The target was holo-[acyl-carrier-protein] synthase from Herminiimonas arsenicoxydans.

Target sequence: MIYGIGTDIIKIARIEAALGRHGDRFAERVLGVEELEKYHRRKAKVAARGLRFLATRFAAKEAFSKAIGLGMHMPMTWRAAQILNAPSGQPIVVTSGKLAEFMQENGLTAQVSITDEVEYAVAFVIVEKK

Starting minibinder: NEEAEEKLYKEQAPEYLAEIEQMDRHSVLLDMGLLKYLMEKANKEEDSERIRKRKKHIRDFLKKLQEKLDSL

In silico complex, binder last:
């Protein structure tokens, strides 16, 4: 059963402007611990890869927030919904803390799809209820 | 469904409010920018009970952030 769906599109330039204004504090505010490690690794190789990583995760967290409804719309809970990668490279949603408890108690699982183009990052999330 | 989501919000909101009380000026300005952007996106959404509640929650947090900013 589909519990909810969410999509989000973001201009990468808007994420770039936020990074310019706030530095890596912006990334630290959005990304969970494991995501932040990946952000720094990608940024160290090529700055544009770090920027695109952050933009796609921002879009994915917002899409997830829409799919879960009222359960996730605060910046603090964005770090609780990490978008990591399976060994295949496929993006996966990994929840923690009270958000993970909410997901488990309600039998909820999430699927995520992410893409980016020159100007935009797009994410789509489906939340299913068992 | 909506009841369970409201319960999660009520459990998380006190933690965020406590975090706001510990913020420096830069962190407050950063979060205000994020929430204003989310409000901007919510205003483009079709009206619904969920969207109205999301907007209310964002407004409440923006008020708390503004109060914190004024105190710094």
């Amino acid at each position: 059963m589909i519990y909810g769906i969410g999509t989000d599109i973001i201009k990468i330039a808007r994420i770039e402007a936020a990074l310019g204004r706030h530095g890596d504090r912006f990334a630290e505010r959005v990304l969970g611990v494991e995501e932040l490690e990946k952000y720094h690794r990608r940024k160290a190789k090529v700055a544009a890869r770090g920027l695109r990583f952050l933009a796609t995760r921002f879009a994915a967290k917002e899409a997830f927030s829409k799919a879960i409804g009222l359960g996730m719309h605060m910046p603090m809970t964005w770090r609780a919904a990490q978008i990591l990668n399976a060994p295949s490279g496929q993006p996966i949603v990994v929840t923690s803390g009270k958000l993970a408890e909410f997901m488990q108690e309600n039998g909820l699982t999430a699927q995520v799809s992410i893409t980016d183009e020159v100007e935009y990052a797009v994410a789509f999330v489906i939340v299913e209820k068992k | 469904n909506e009841e369970a989501e409201e319960k999660l919000y009520k459990e998380q909101a006190p933690e965020y409010l406590a975090e706001i009380e510990q913020m420096d000026r830069h962190s407050v300005l950063l979060d205000m920018g994020l929430l204003k952007y989310l409000m901007e996106k919510a205003n483009k959404e079709e009206d619904s009970e969920r969207i109205r509640k999301r907007k209310k929650h964002i407004r409440d947090f923006l008020k708390k952030l503004q109060e914190k900013l004024d105190s710094l």

All structures and binding effects described here were computed, and none has been checked by experiment.

The first round, D31M, was predicted to bind far more weakly than the starting design. Asp31, in the binder's second helix, had formed a salt bridge with the target's Arg29. Methionine cannot supply that negative charge, which may explain why the variant found no reliable binding position.

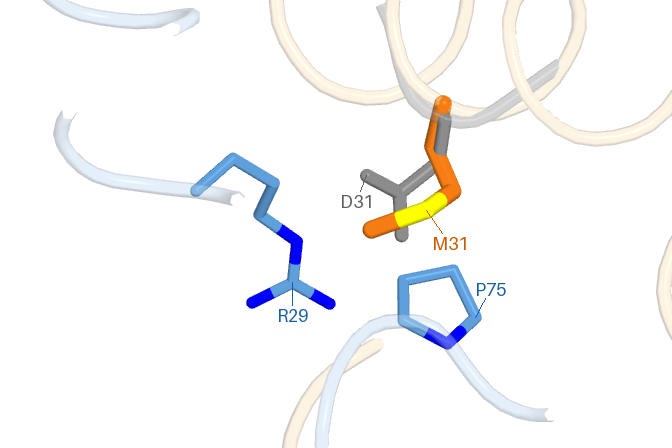
D31M overlaid on the earlier pose near target Arg29 and Pro75, with the old side chain gray, the new one orange and target residues blue. Only one of the repeated predictions is pictured each time, with dashes for its possible hydrogen bonds; the discussion ignores those that don't recur across predictions.

With N1A/E5D/Y37D/K53R, computed binding went down sharply. Binder Tyr37 had rested against the target's Ile10, Arg14 and Phe58, whereas aspartate offered only a salt bridge to Arg14. Binder positions 1 and 5 lost their hydrogen bonds to target Tyr3, and position 53 left target Leu70. Any of these losses could have contributed.

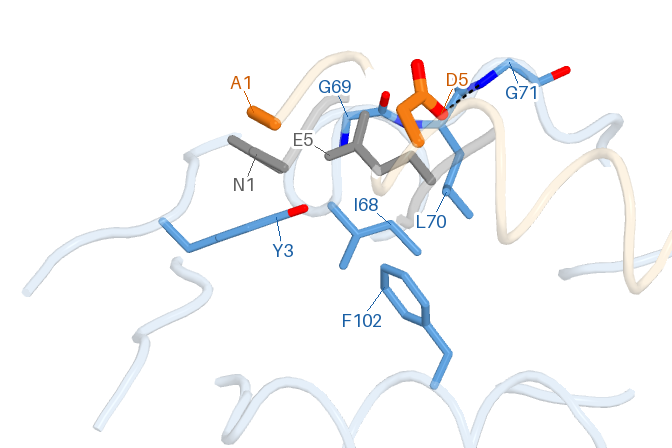
E5D and N1A with target Tyr3, Ile68, Gly69, Leu70, Gly71 and Phe102.

E5D/D24S/L34Y/L35I also underperformed badly in silico, yielding no dependable complex. It removed the charge pairing binder Asp24 with target Arg25, and put a larger, more polar ring where Leu34 had met the target's Phe26, Phe58 and Trp78. The other substitutions altered residues touching target Tyr3 and Pro75, so the cause remained open.

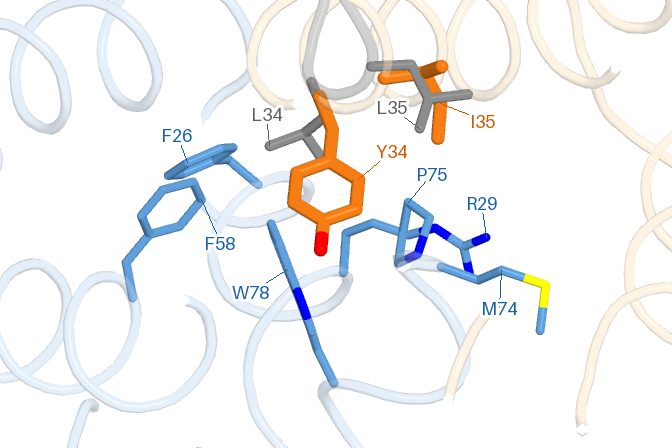
L34Y and L35I overlaid on the earlier pose, with target Phe26, Arg29, Phe58, Met74, Pro75 and Trp78.

R50M improved predicted binding and became the incumbent. In the binder's third helix, Arg50 had touched the target's Gly69, and methionine reached Leu70 as well. An uncharged side chain plausibly suited this nonpolar stretch of loop better. Nearby, binder Gln12 gained a hydrogen bond to the backbone of target Gly71.

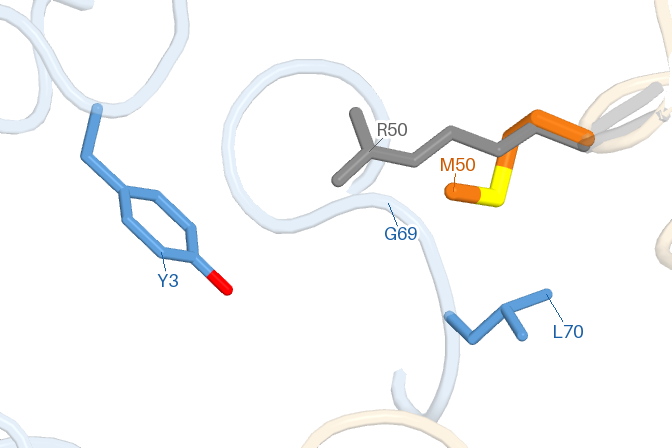
R50M with target Tyr3, Gly69 and Leu70.

Next came S27E/L30F/L38F/F61M, predicted to be very harmful. Binder Glu27 formed salt bridges with target Arg25 and Arg29, and Phe38 spread across more of the target's loop around Met74. However, Phe30 traded target Arg25 for Val30, Met61 only grazed Met74, and the binder's first helix lost its hydrogen bond to Tyr3. Attractive new contacts did not guarantee a better design.

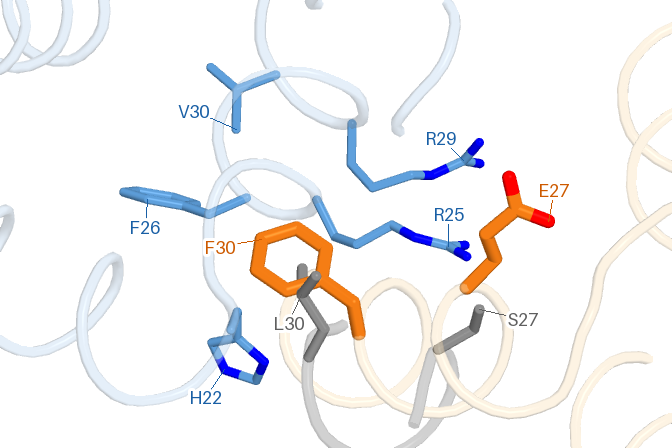
L30F and S27E with target His22, Arg25, Phe26, Arg29 and Val30.

L30I/E45N/M50Q was predicted to bind more tightly and took over as incumbent. Binder Ile30 kept leucine's neighbors, the target's His22, Arg25, Phe26 and Arg29. Asn45 gave up a salt bridge with target Lys66, while Gln50 exchanged methionine's packing for a hydrogen bond to the backbone of Gly69. Binder Glu19 also gained a salt bridge with target Arg79. This round alone could not apportion the credit.

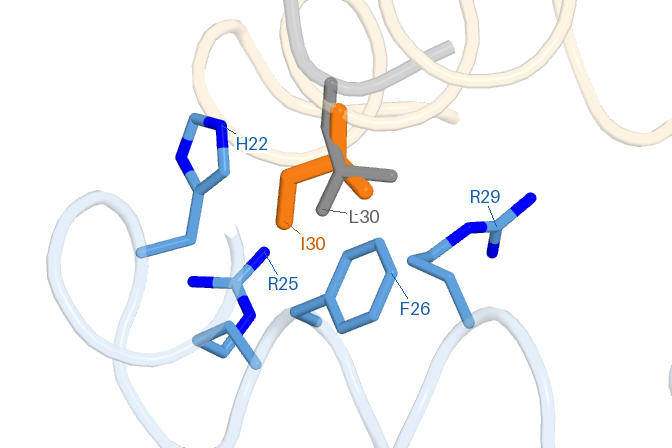
L30I with target His22, Arg25, Phe26 and Arg29.

Predicted binding was reduced by L8I/E15Q/Y16E, all in the binder's first helix. Ile8 kept target Phe102 and reached Gly71, but lost Lys98 and Leu99. Gln15 picked up target Met76, while Glu16 lacked the ring that had lain against Pro75. Binder Glu19 also lost its salt bridges to Arg29 and Arg79, suggesting a disturbance along the helix.

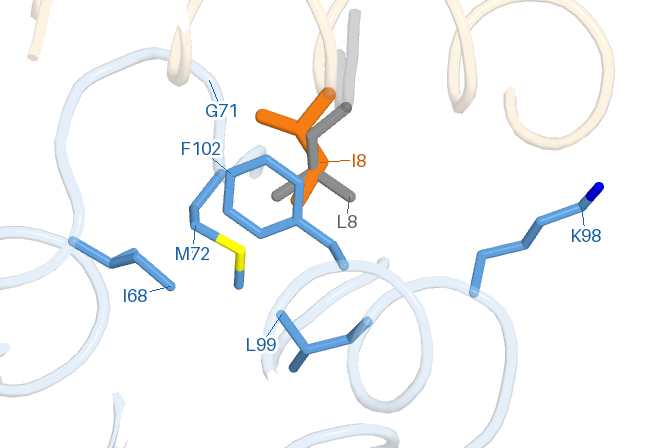
L8I with target Ile68, Gly71, Met72, Lys98, Leu99 and Phe102.

For N1S/Y9M/H26N/D31F, computed binding fell steeply, and no trustworthy placement emerged. In the incumbent, binder Tyr9 had touched target Met72 and Met76, and His26 had hydrogen-bonded to His22. Losing Asp31's charge beside target Arg29 was a likely contributor, given the first round, but the accompanying substitutions could also have mattered.

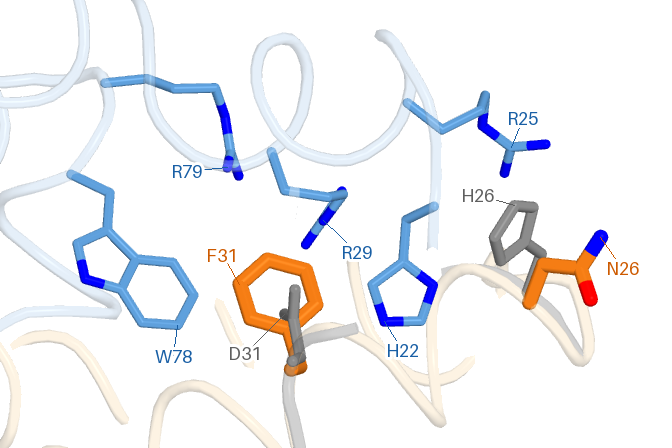
H26N and D31F overlaid on the earlier pose, with target His22, Arg25, Arg29, Trp78 and Arg79.

L34I/L38F/N45E left predicted binding essentially unchanged, and the incumbent stayed. Binder Ile34 kept target Phe26 and gained Pro75, but withdrew from Val30, Phe58 and Trp78. The larger Phe38 added target His73 and Trp78 to leucine's contact with Met74, and Glu45 restored the salt bridge to Lys66. Gains and losses may have cancelled.

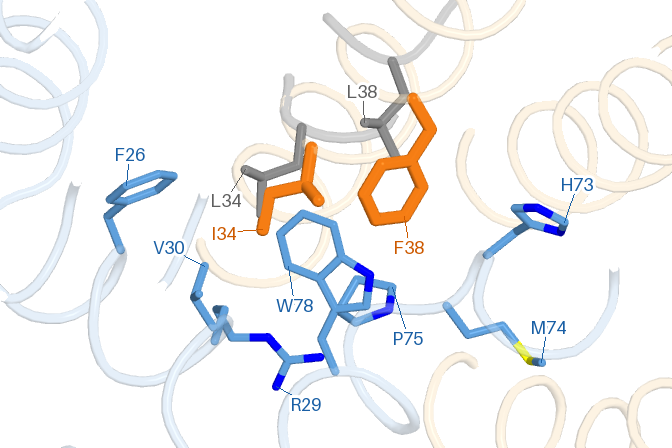
L34I and L38F with target Phe26, Arg29, Val30, His73, Met74, Pro75 and Trp78.

E6R/E11D/L35M was predicted to be harmless, but brought no gain and was not kept. Binder position 6 had no lasting contact in either form, and position 11 only brushed target Lys98. Met35 stayed on target Pro75 while exchanging Trp78 for Met74, a trade between hydrophobic partners consistent with the flat result.

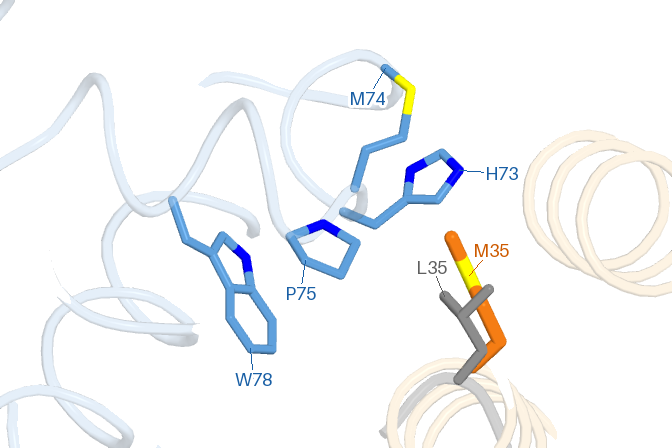
L35M with target His73, Met74, Pro75 and Trp78.

The single substitution I30L underperformed the incumbent in silico. Both isomers touched the target's His22, Arg25, Phe26 and Arg29, so local contacts did not explain the difference. Farther away, binder Leu8 lost target Leu99 and Phe102. Isoleucine, branched closer to the backbone, may have seated the whole binder differently.

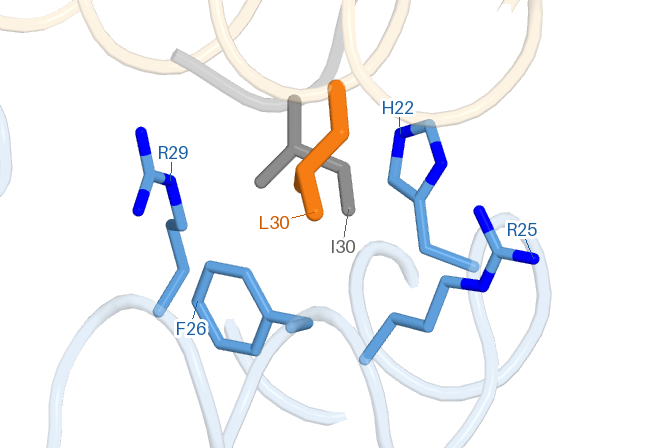
I30L with target His22, Arg25, Phe26 and Arg29.

With H26E/L34I/L38F/N45E, computed binding went up, and all four substitutions entered the incumbent. Binder Glu26 preserved histidine's hydrogen bond to target His22 and added a salt bridge with Arg25. Ile34, Phe38 and Glu45 made the same contacts as before, when that trio alone had been neutral. The comparison pointed to H26E as the source of the gain in this setting, probably through its complementary charge.

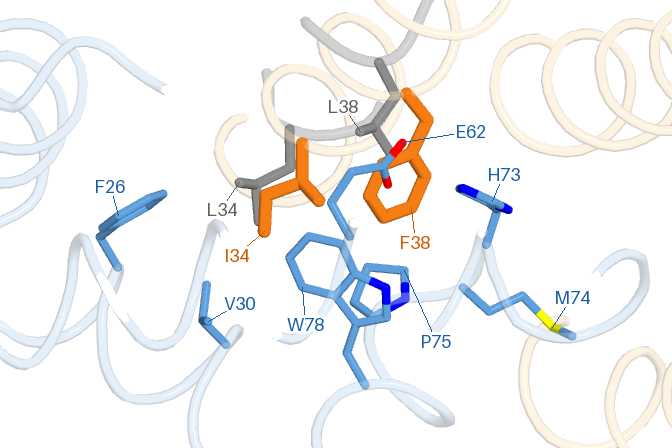
L34I and L38F with target Phe26, Val30, Glu62, His73, Met74, Pro75 and Trp78.

E11Y/Q12G/E15V/Y37F was predicted to bind more weakly. Binder Gln12 had hydrogen-bonded to target Thr77 and lain against Met74, Met76 and Lys98; glycine retained almost none of this and generally destabilizes helices. Tyr11 and Val15 found no stable partners. Phe37 kept the target's Ile10, Arg14 and Phe58 but, lacking a hydroxyl, lost the hydrogen bond to Asp8. The individual costs could not be separated.

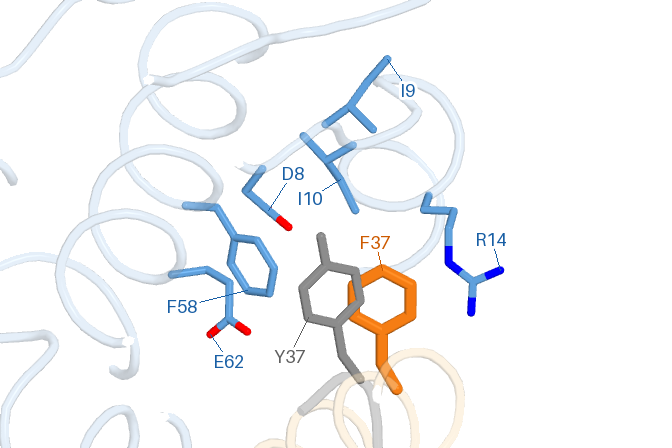
Y37F with target Asp8, Ile9, Ile10, Arg14, Phe58 and Glu62.

D24Q greatly reduced predicted binding, leaving the binder without a credible position on the target. Asp24, in the loop before the binder's second helix, had paired with target Arg25. Glutamine is neutral and longer, so it presumably sacrificed that salt bridge and may also have unsettled the turn.

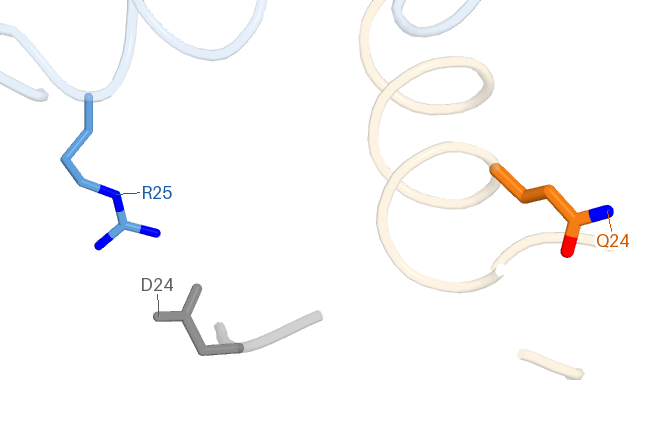
D24Q overlaid on the earlier pose, with target Arg25.

Y16W was predicted to be harmful. Binder Tyr16 had covered the target's Met74, Pro75 and Met76, whereas tryptophan touched the methionines but missed the proline. Binder Gln12 also lost target Met76 and Lys98, suggesting that the bulkier ring displaced its neighbors on the first helix.

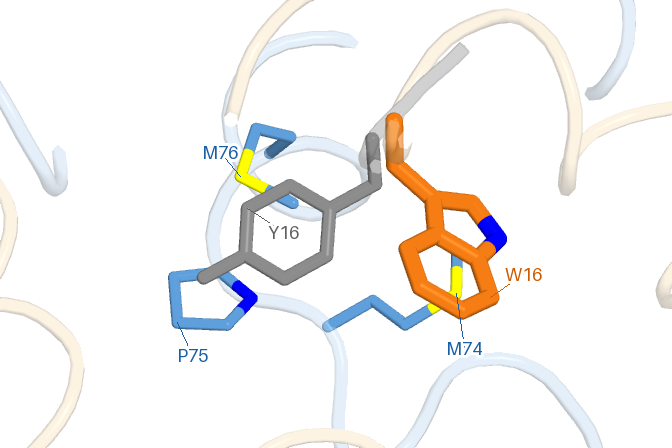
Y16W with target Met74, Pro75 and Met76.

I30L, tried again on the newer incumbent, sent computed binding down by a wide margin. This time leucine lost target Phe26, and binder Leu8 slipped off Gly71 and Leu99. Position 30 had now favored isoleucine in both backgrounds, apparently because of shape, since the two side chains are similarly hydrophobic.

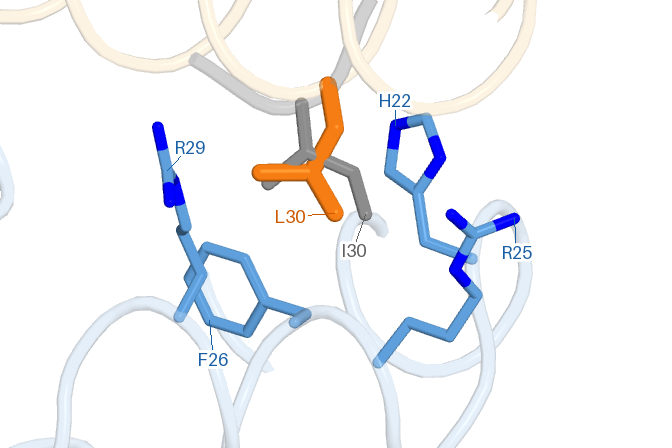
I30L with target His22, Arg25, Phe26 and Arg29.

M23L/E26A/L35N/R54Y was predicted to bind much more weakly. Binder Leu23 made fuller contact with target Arg29, Tyr54 stayed against His73, and position 35 remained marginal. Ala26, however, surrendered both the hydrogen bond to target His22 and the salt bridge to Arg25. That loss was a plausible cause, though it was not tested alone.

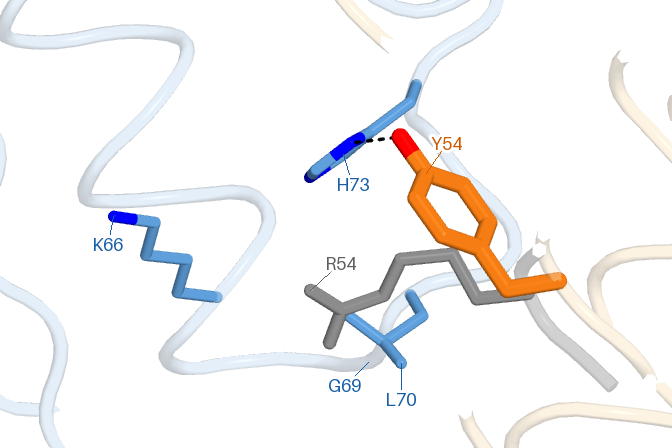
R54Y with target Lys66, Gly69, Leu70 and His73.

D31W fell far short of the incumbent in silico, with no convincing bound arrangement. Binder Asp31 had paired with target Arg29 while touching Pro75. Like methionine and phenylalanine, tryptophan removed the charge and added bulk, and either effect could account for the result.

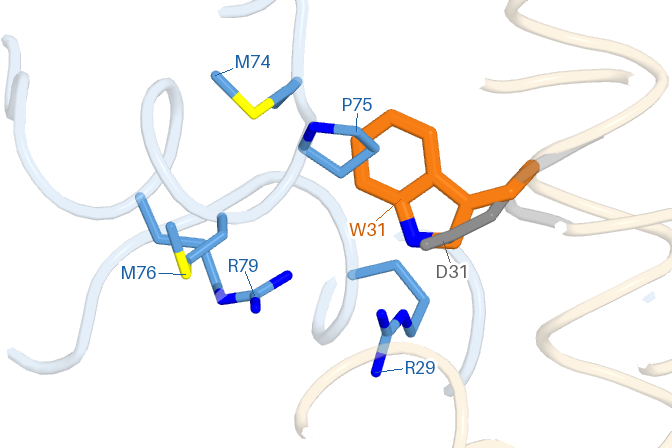
D31W overlaid on the earlier pose, with target Arg29, Met74, Pro75, Met76 and Arg79.

The best design overall was therefore the incumbent established by H26E/L34I/L38F/N45E. It differed from the start by H26E/L30I/L34I/L38F/R50Q, position 45 having returned to glutamate. Its modeled interface was confident, and it was predicted to bind far more tightly than the starting design.

Final sequence: NEEAEEKLYKEQAPEYLAEIEQMDRESVLIDMGILKYFMEKANKEEDSEQIRKRKKHIRDFLKKLQEKLDSL

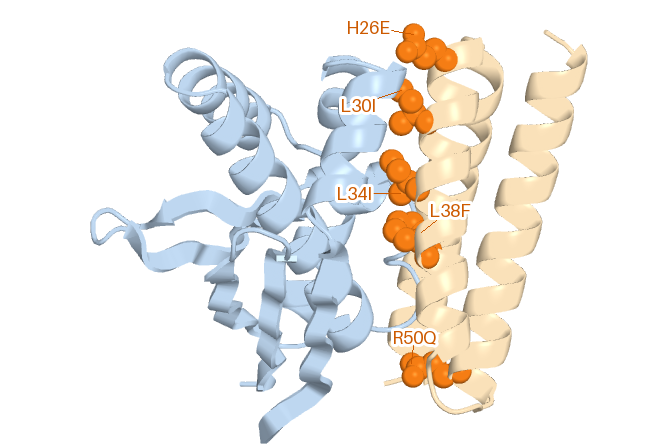
The whole final complex, with the target pale blue, the binder pale orange and side chains that differ from the start as orange spheres.

Taken together, the predictions favored acidic binder residues facing the target's Arg25 and Arg29. Aspartates at 24 and 31 had the clearest support, followed by glutamate at 26, although adding Glu27 did not rescue its variant. Beside them, position 30 favored isoleucine against target Phe26, and position 16 favored tyrosine over tryptophan along Met74, Pro75 and Met76. An uncharged residue at 50, methionine or the eventual glutamine, suited the target's Gly69 and Leu70.

With less direct evidence, the models favored keeping binder Leu8 against target Leu99 and Phe102, Gln12 bonded to Thr77, and Tyr37 between Asp8 and Phe58. Hydrophobic residues at binder positions 34, 35 and 38 lined the surface around target Pro75 and Trp78 and tolerated some exchange, while the salt bridge from Glu45 to Lys66 appeared dispensable. The predictions argued against neutralizing the acids that face Arg25 and Arg29, enlarging the ring at 16, or treating leucine and isoleucine as interchangeable at 30.